Q: The target is a DUF1566 domain-containing protein from Burkholderiaceae: MSTISIAAATVPELAEGEIYVGVVANTAGQLHHVILLPGDNDDASWQAQMDWAKSIGGDLPTRIEHLFLLANHRDQFEPDAYWSNEPDTDPSYSGWAWYQYFTNGLQDGYHQSLELRARAVRRLSI

The starting antibody Fv is: VH: QITLKESGPTLVKPTQTLTLTCTVSGFSSSSPVDNWIRQPPGKALEWLGVIFSDGYTDYNAAFMSRLTITKDNSKNQVVLTMNNMDPVDTATYYCARIVKRSASYAIAYWGQGTLVTVSS VL: DIQMTQSPSSLSASVGDRVTITCKASQDIYEFLAWYQQKPGKAPKLLIYDATRRATGVPDRFSGSGYGTDFTFTISSLQPEDIATYFCQQHLSFPLTFGQGTKLEIK

Predicted starting complex, target first:
């Protein structure tokens, strides 16, 4: 019988203006710390927000990360819609991507040419 | 300040093809979402279809077999083509642009409309 | 398709009256409802979007409320220039769909 020792997850060192979101597992079972970066970018297309998030050293949140943000950090967002990094994979919705609405909690698809807000996260492997 | 203006024929005979052009002027959106909507005399507005900035279109199922929406970004024009016109298609036709302030398809900008009469 | 049922179909009121118009959606549209004013021979003008938000330049006497399927549009103190037909519209999804309208007359 092997013993599994799991160290307690500690909050990583945060830069000024960063907010710790939590630990999220990806579909391969890999754990990451998720950290909300400072900045809230005004309405832009999905691709422009993807490029913006990369330009500040981060990425747009996934739908799951947005749910964490909605549940625990709603006050860090405008009561508005925010782009995720997830395009719609349904072939009939080519050119659409998922967003998180912080007013009512809706997650839905929106055409990538339309302009929504964004905030960015960064991820640290555990 | 954005304005939309519909142009094209005001009289069409049954079976003919209608072509209407919407010309957009003023400050342009980087992501225009333009619609064609019609209103038969004394009746409710009917949405016909939409075209997005990348050319993606969606149409009202009731009209999609005879309806095409195209755009020419270099001329700031959106074009409605509707085949096989019938007297029941008599209506004021509007082009209209969606507001992009939230995850919504609310229509903030409307053209003045053009009445198209279909009769022999 | 999401059906929009609007009532009343017409109404007559005096200047200064509070006017209330209702709109019901056939399914949950959350807050994604707009209200338009249309004067005879003119294009519709957006007054309210997202159920409660006034469009730019719209007077404070116009307001909206509701969520889900039941929505209300209110003119707090009717003015002579408010003679028009008023439409609701769901703006959740395509096809965009409209109520049949409420014709408002001043007595």
């Amino acid at each position: 019988m092997s013993t599994i020792s799991i160290a307690a997850a500690t909050v990583p060192e945060l830069a000024e203006g960063e907010i710790y979101v939590g630990v999220v597992a990806n579909t391969a079972g890999q754990l990451h710390h998720v950290i909300l970066l400072p900045g809230d970018n005004d309405d832009a297309s999905w691709q422009a927000q993807m490029d913006w998030a990369k330009s500040i050293g981060g990425d747009l949140p996934t739908r799951i990360e947005h749910l964490f943000l909605l549940a625990n950090h709603r006050d860090q967002f405008e009561p508005d819609a925010y782009w995720s990094n997830e395009p719609d994979t349904d072939p009939s919705y080519s050119g659409w991507a998922w967003y998180q609405y912080f007013t009512n909690g809706l997650q839905d698809g929106y055409h990538q040419s339309l302009e929504l807000r964004a905030r960015a996260v960064r991820r640290l492997s555990i | 300040q954005i304005t939309l203006k519909e142009s094209g024929p005001t009289l069409v005979k049954p079976t003919q093809t209608l072509t209407l052009t919407c010309t957009v002027s003023g400050f342009s959106s980087s992501s225009p979402v333009d619609n064609w909507i019609r209103q038969p005399p004394g009746k409710a507005l009917e949405w016909l279809g939409v075209i997005f900035s990348d050319g993606y279109t969606d149409y009202n199922a009731a009209f999609m077999s005879r309806l095409t929406i195209t755009k020419d970004n270099s001329k700031n024009q959106v074009v409605l083509t509707m085949n096989n016109m019938d007297p029941v298609d008599t209506a004021t036709y509007y082009c209209a642009r969606i507001v992009k302030r939230s995850a919504s398809y609310a229509i903030a900008y409307w053209g003045q409309g053009t009445l198209v009469t279909v009769s022999s | 398709d999401i059906q929009m049922t609007q009532s009343p179909s017409s109404l007559s009121a005096s200047v200064g009256d509070r006017v209330t118009i209702t709109c019901k959606a056939s399914q949950d549209i959350y807050e994604f409802l707009a209200w338009y004013q249309q004067k005879p021979g003119k294009a519709p003008k957006l007054l309210i979007y997202d159920a409660t938000r006034r469009a730019t330049g719209v007077p404070d006497r116009f307001s909206g409320s509701g969520y889900g399927t039941d929505f209300t549009f209110t003119i707090s103190s009717l003015q002579p220039e408010d003679i028009a037909t008023y439409f609701c519209q769901q703006h959740l999804s395509f096809p965009l769909t409209f109520g049949q309208g409420t014709k408002l007359e001043i007595k």

What does the site look like?

A: The target's strands present aromatic and aliphatic side chains, including Y101, L106, Y110 and H111. Its loops add acidic D43, D80 and E115, polar N104 and S113, and nonpolar P79, L114 and L116. All structures, gains, losses and neutral results here are computed rather than measured. Numbering runs sequentially along each chain.

Q: What does heavy-chain R101Y/S104R do in round one?

A: The predicted effect is neutral, so the start remains the running best. The swaps move a positive charge along CDR-H3 and add a ring, but neither design settles into a reliable position on the target.

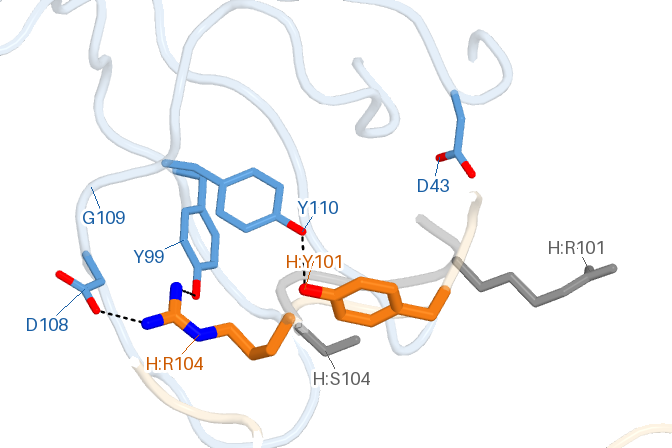
Heavy-chain R101Y/S104R, with old side chains gray, new ones orange, and target residues including D43, D108 and Y110 blue. The close-ups each come from a single predicted structure, whose polar contacts are dashed; only those that persist from model to model count as bonds in the text.

Q: And light-chain E31Y?

A: It is expected to hurt. CDR-L1 trades an acid for a bulky aromatic, though without a dependable pose the cause is unclear.

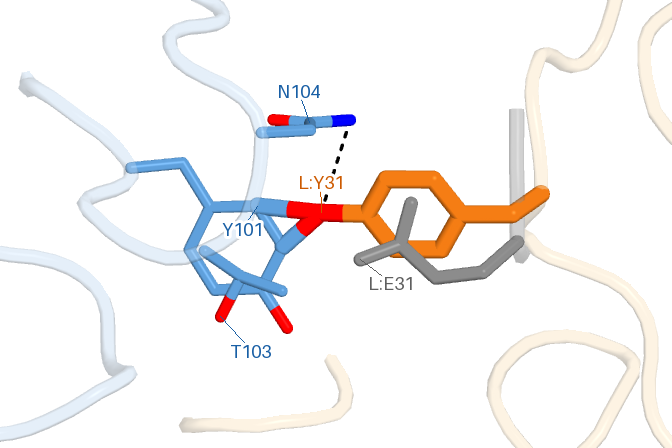
Light-chain E31Y beside target Y101, T103 and N104.

Q: What about heavy-chain F52D?

A: This is predicted to weaken binding. A small charged group replaces a CDR-H2 ring, perhaps removing useful nonpolar surface, but the placement is too uncertain to tell.

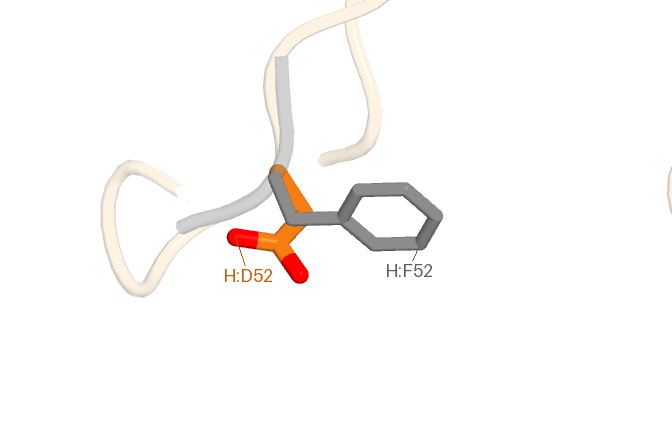
Heavy-chain F52D, with the old binder laid onto the new pose.

Q: Next door, heavy-chain S53T?

A: The predicted effect is negative. Threonine keeps the hydroxyl and adds a methyl near the CDR-H2 backbone; no trustworthy contacts explain the loss.

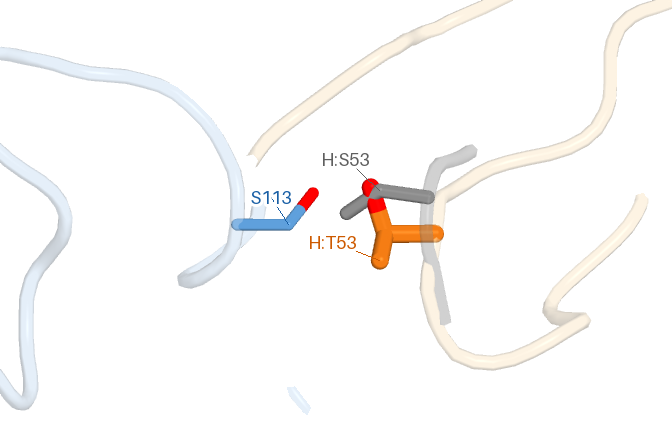
Heavy-chain S53T near target S113.

Q: How does heavy-chain F52E/D54N/R101S/Y105F fare?

A: The set is expected to hurt. It again puts an acid at heavy-chain 52, while removing two existing charges and a hydroxyl across CDR-H2 and CDR-H3. The pose stays unresolved, and no single swap can be blamed.

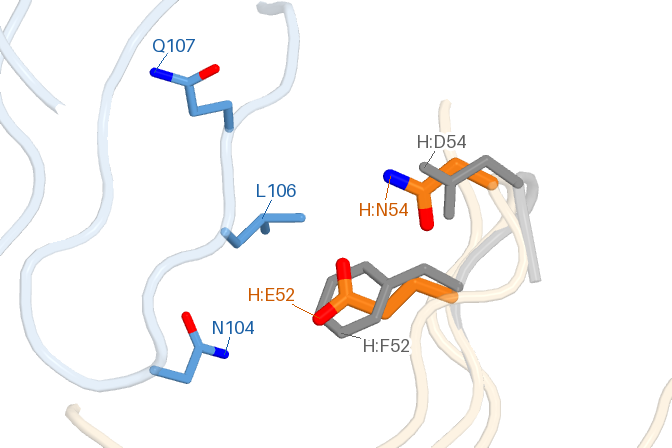
Heavy-chain F52E/D54N near target N104, L106 and Q107, with the old binder laid onto the new pose.

Q: And heavy-chain V33N/A103W/Y105L with light-chain Y30R?

A: Together they are predicted to weaken binding. Aromatic bulk shifts within CDR-H3, while CDR-H1 and CDR-L1 become more polar. How these loops meet the target remains uncertain.

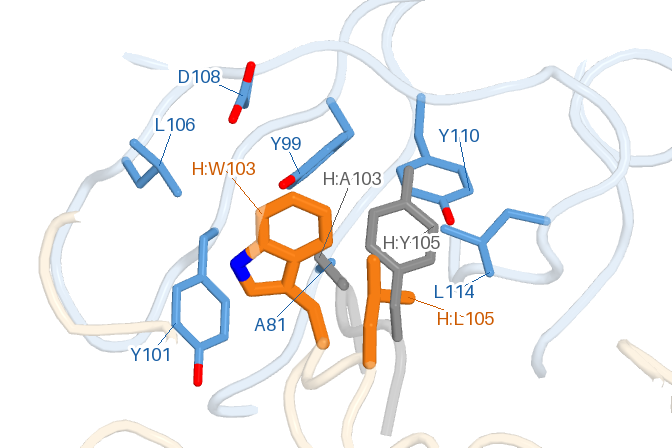
Heavy-chain A103W/Y105L among target residues including Y101, L106, Y110 and L114.

Q: What about heavy-chain F52R/S53D with light-chain Y30F/D50A?

A: The predicted effect is negative, leaving the start as the running best. Charges of both signs at heavy-chain 52 now appear in losing designs. That hints at a preference for the ring, although the accompanying swaps and unreliable poses limit the inference.

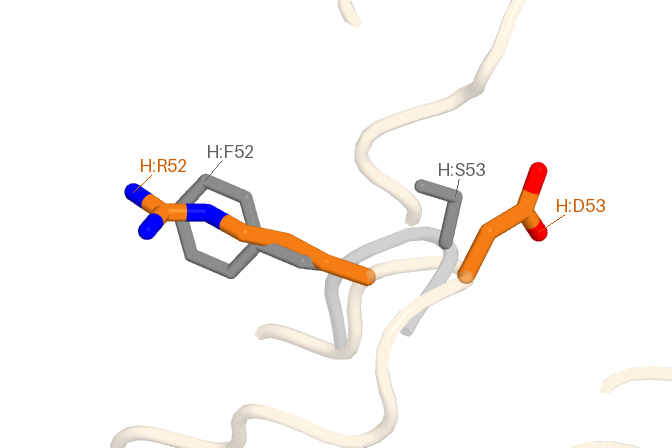
Heavy-chain F52R/S53D, with the old binder overlaid on the new pose.

Q: What comes of heavy-chain S102T with light-chain H91F?

A: This pair is predicted to strengthen binding and becomes the running best. A credible pose now emerges, in which heavy-chain T102 in CDR-H3 only grazes target D80, and light-chain F91 in CDR-L3 makes no consistent target contact. The benefit may be indirect, perhaps through loop packing, and cannot be assigned to either swap.

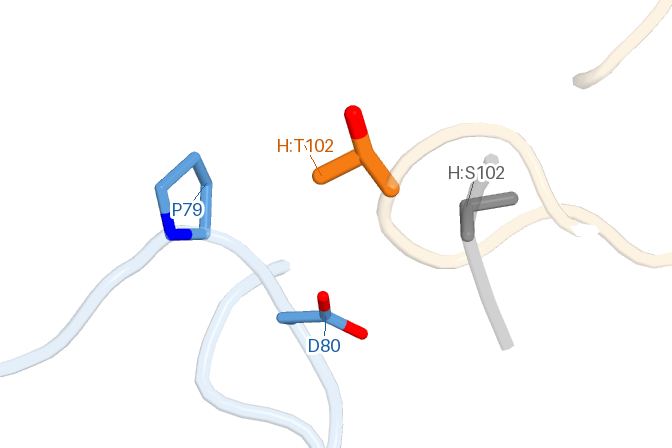
Heavy-chain S102T near target P79 and D80, with the old binder laid onto the new pose.

Q: On that background, what does light-chain Y30F do?

A: Binding is predicted to stay about the same, so the swap is not kept. The CDR-L1 tyrosine rests against target L106; phenylalanine meets both L106 and N104, and heavy-chain A103 settles against target D80. The hydroxyl seems dispensable, and the added contacts bring no clear gain.

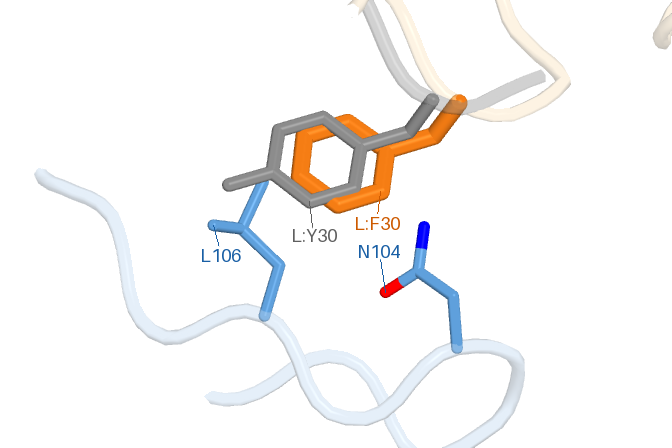
Light-chain Y30F beside target N104 and L106.

Q: And heavy-chain S31N/Y56V/D58S/Y105F?

A: This round is expected to hurt. In CDR-H1, N31 touches target E115 without serine's hydrogen bond. In CDR-H2, the smaller V56 keeps target H111 but loses Y110, and S58 gives up aspartate's hydrogen bond to that same tyrosine. Heavy-chain F52 shifts from target S113 and L114 to H111, and heavy-chain D54 loses its hydrogen bond to target S113.

There are gains too. Heavy-chain F105 lies against target Y110, L114 and L116, where tyrosine only brushed Y101 and L116. Heavy-chain S30 hydrogen-bonds to target E115, and heavy-chain A103 meets target D80. Plausibly, the disruption of CDR-H2 outweighs these.

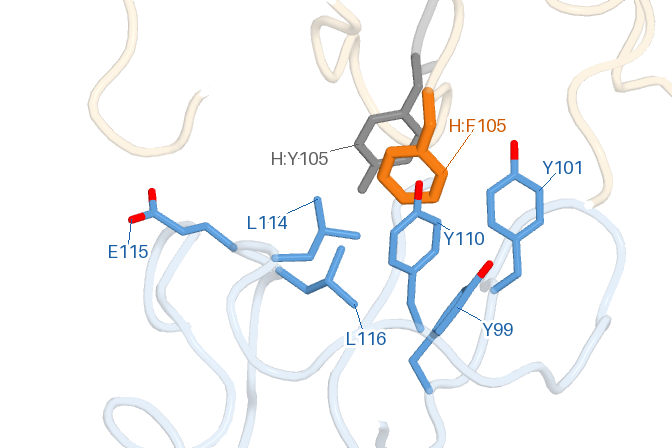
Heavy-chain Y105F among target residues including Y101, Y110, L114 and L116.

Q: What happens with heavy-chain A103P?

A: It is predicted to weaken binding greatly. Alanine sits lightly against target P79 and D80, and with proline the binder has no reliable placement. Proline restricts the backbone and removes its amide hydrogen, which may disturb the shape of CDR-H3.

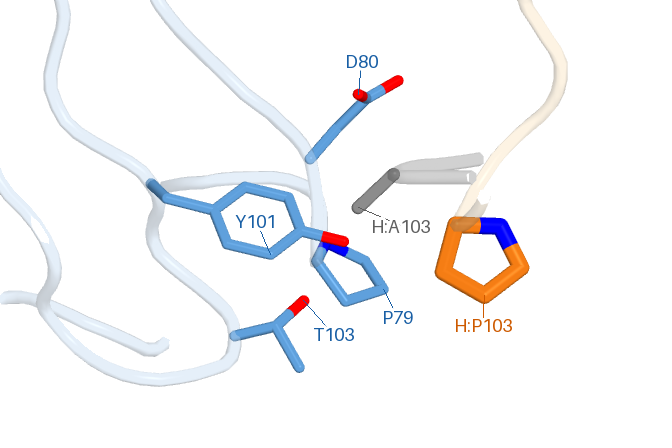
Heavy-chain A103P near target P79, D80, Y101 and T103.

Q: What about heavy-chain D54E/K100A with light-chain F32V/L92V?

A: The predicted effect is strongly negative, and the pose becomes uncertain. In the running best, heavy-chain K100 forms salt bridges with target D43 and D80, and heavy-chain D54 hydrogen-bonds to target S113. Light-chain F32 lies against target Y101, while light-chain L92 skims target L106 and D108. Alanine cannot pair with acids, valine lacks the ring, and glutamate reaches farther than aspartate. Any of these could contribute.

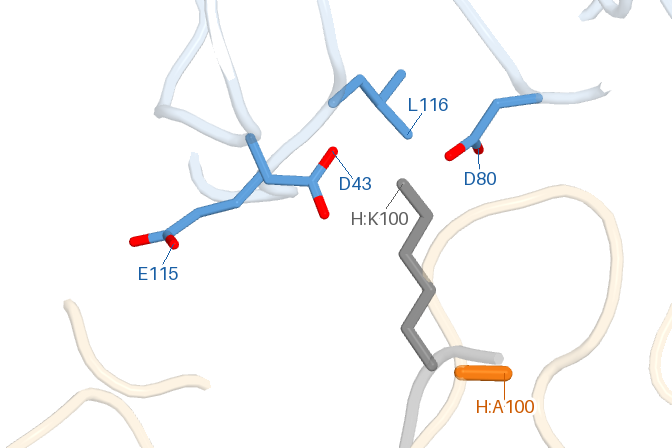
Heavy-chain K100A near target D43, D80, E115 and L116, with the variant laid onto the earlier design's pose.

Q: And heavy-chain S30T?

A: Little change is expected, and the running best stands. Neither side chain at this CDR-H1 position holds a lasting target contact, which may be why the extra methyl is tolerated.

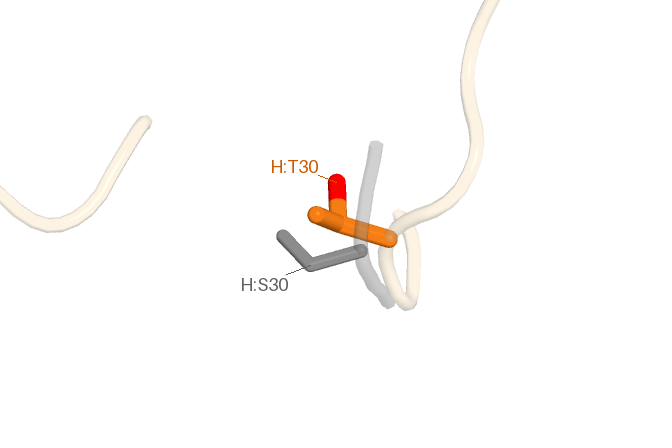
A close-up of heavy-chain S30T.

Q: How about heavy-chain S31N/T102S/A103S with light-chain F94V?

A: The combination is expected to help and becomes the running best. Heavy-chain N31 keeps the hydrogen bond to target E115 and adds packing against it. Heavy-chain 102, back to serine, trades a glancing touch on target D80 for a hydrogen bond to the backbone of P79. Heavy-chain S103 nestles against target D80 and Y101, where alanine only grazed P79 and D80. In CDR-L3, light-chain V94 keeps just a trace of phenylalanine's contact with target Y110.

Small polar side chains plausibly suit these acidic loops, but no swap is isolated, and heavy-chain S31N also belongs to an earlier losing set.

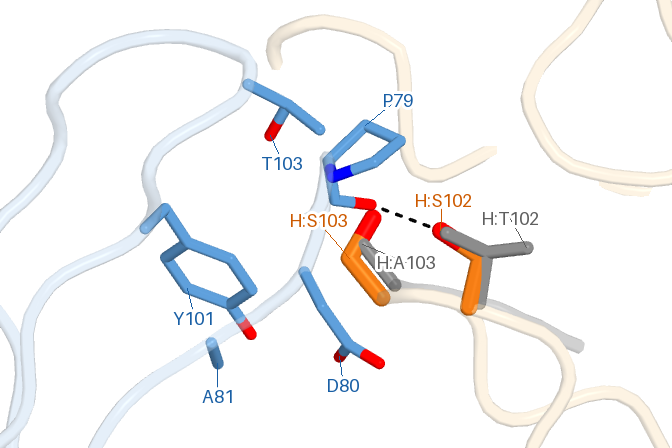
Heavy-chain T102S/A103S near target residues including P79, D80 and Y101.

Q: What does heavy-chain A106Q do?

A: It is predicted to strengthen binding and is carried forward. Neither alanine nor the longer, polar glutamine consistently touches the target, so contacts do not explain the gain. Support for the shape of CDR-H3 is one possibility.

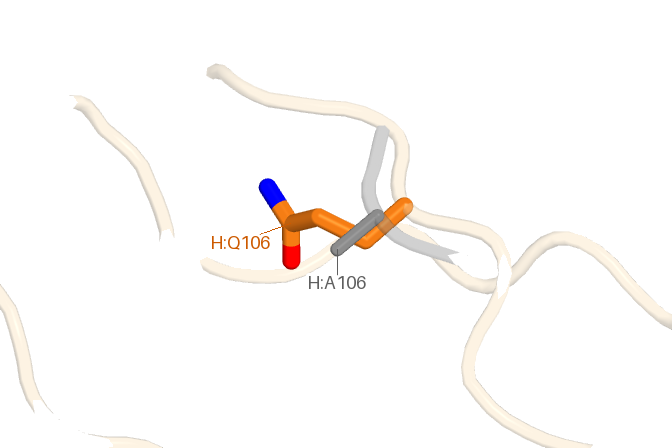
A close-up of heavy-chain A106Q.

Q: Which design comes out best overall?

A: The one carrying heavy-chain S31N/A103S/A106Q and light-chain H91F/F94V: VH: QITLKESGPTLVKPTQTLTLTCTVSGFSSSNPVDNWIRQPPGKALEWLGVIFSDGYTDYNAAFMSRLTITKDNSKNQVVLTMNNMDPVDTATYYCARIVKRSSSYQIAYWGQGTLVTVSS VL: DIQMTQSPSSLSASVGDRVTITCKASQDIYEFLAWYQQKPGKAPKLLIYDATRRATGVPDRFSGSGYGTDFTFTISSLQPEDIATYFCQQFLSVPLTFGQGTKLEIK

It is predicted to bind far better than the start, with moderate confidence in the modelled interface.

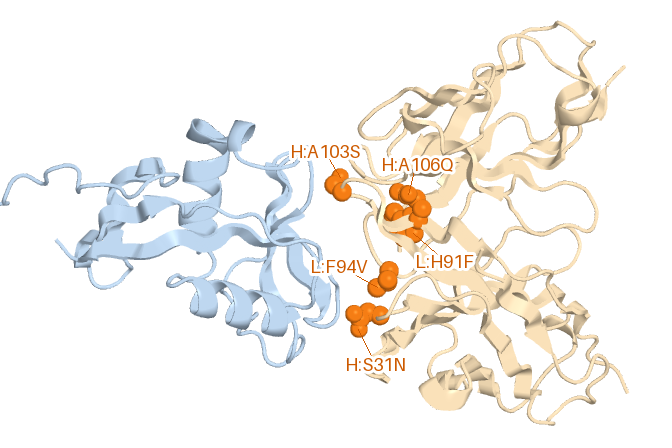
The whole final complex, with the target pale blue, the binder pale orange, and side chains that differ from the start as orange spheres.

Q: So what does this target want from a binder?

A: The predictions favor a positive charge at heavy-chain 100, paired with target D43 and D80, and aromatic rings over the nonpolar surface. Heavy-chain F52 covers target Y110, S113 and L114, heavy-chain Y56 meets target H111, and heavy-chain Y105 rests on target L114 while hydrogen-bonding to the backbone of E115. Light-chain F32 meets target Y101, and either tyrosine or phenylalanine at light-chain 30 covers target N104 and L106.

Around these, they favor hydrogen-bonding partners: heavy-chain N31, D54 and D58 for target E115, S113 and Y110 respectively, and light-chain E31 for target N104. Small side chains suit heavy-chain 102 and 103, and glutamine at heavy-chain 106 is expected to help without steady contact.

They disfavor proline at heavy-chain 103 and, on the starting background, aspartate at heavy-chain 52, threonine at heavy-chain 53 and tyrosine at light-chain 31. Combined swaps also caution against trimming heavy-chain Y56, D58 and K100 or light-chain F32, though their individual costs are unresolved.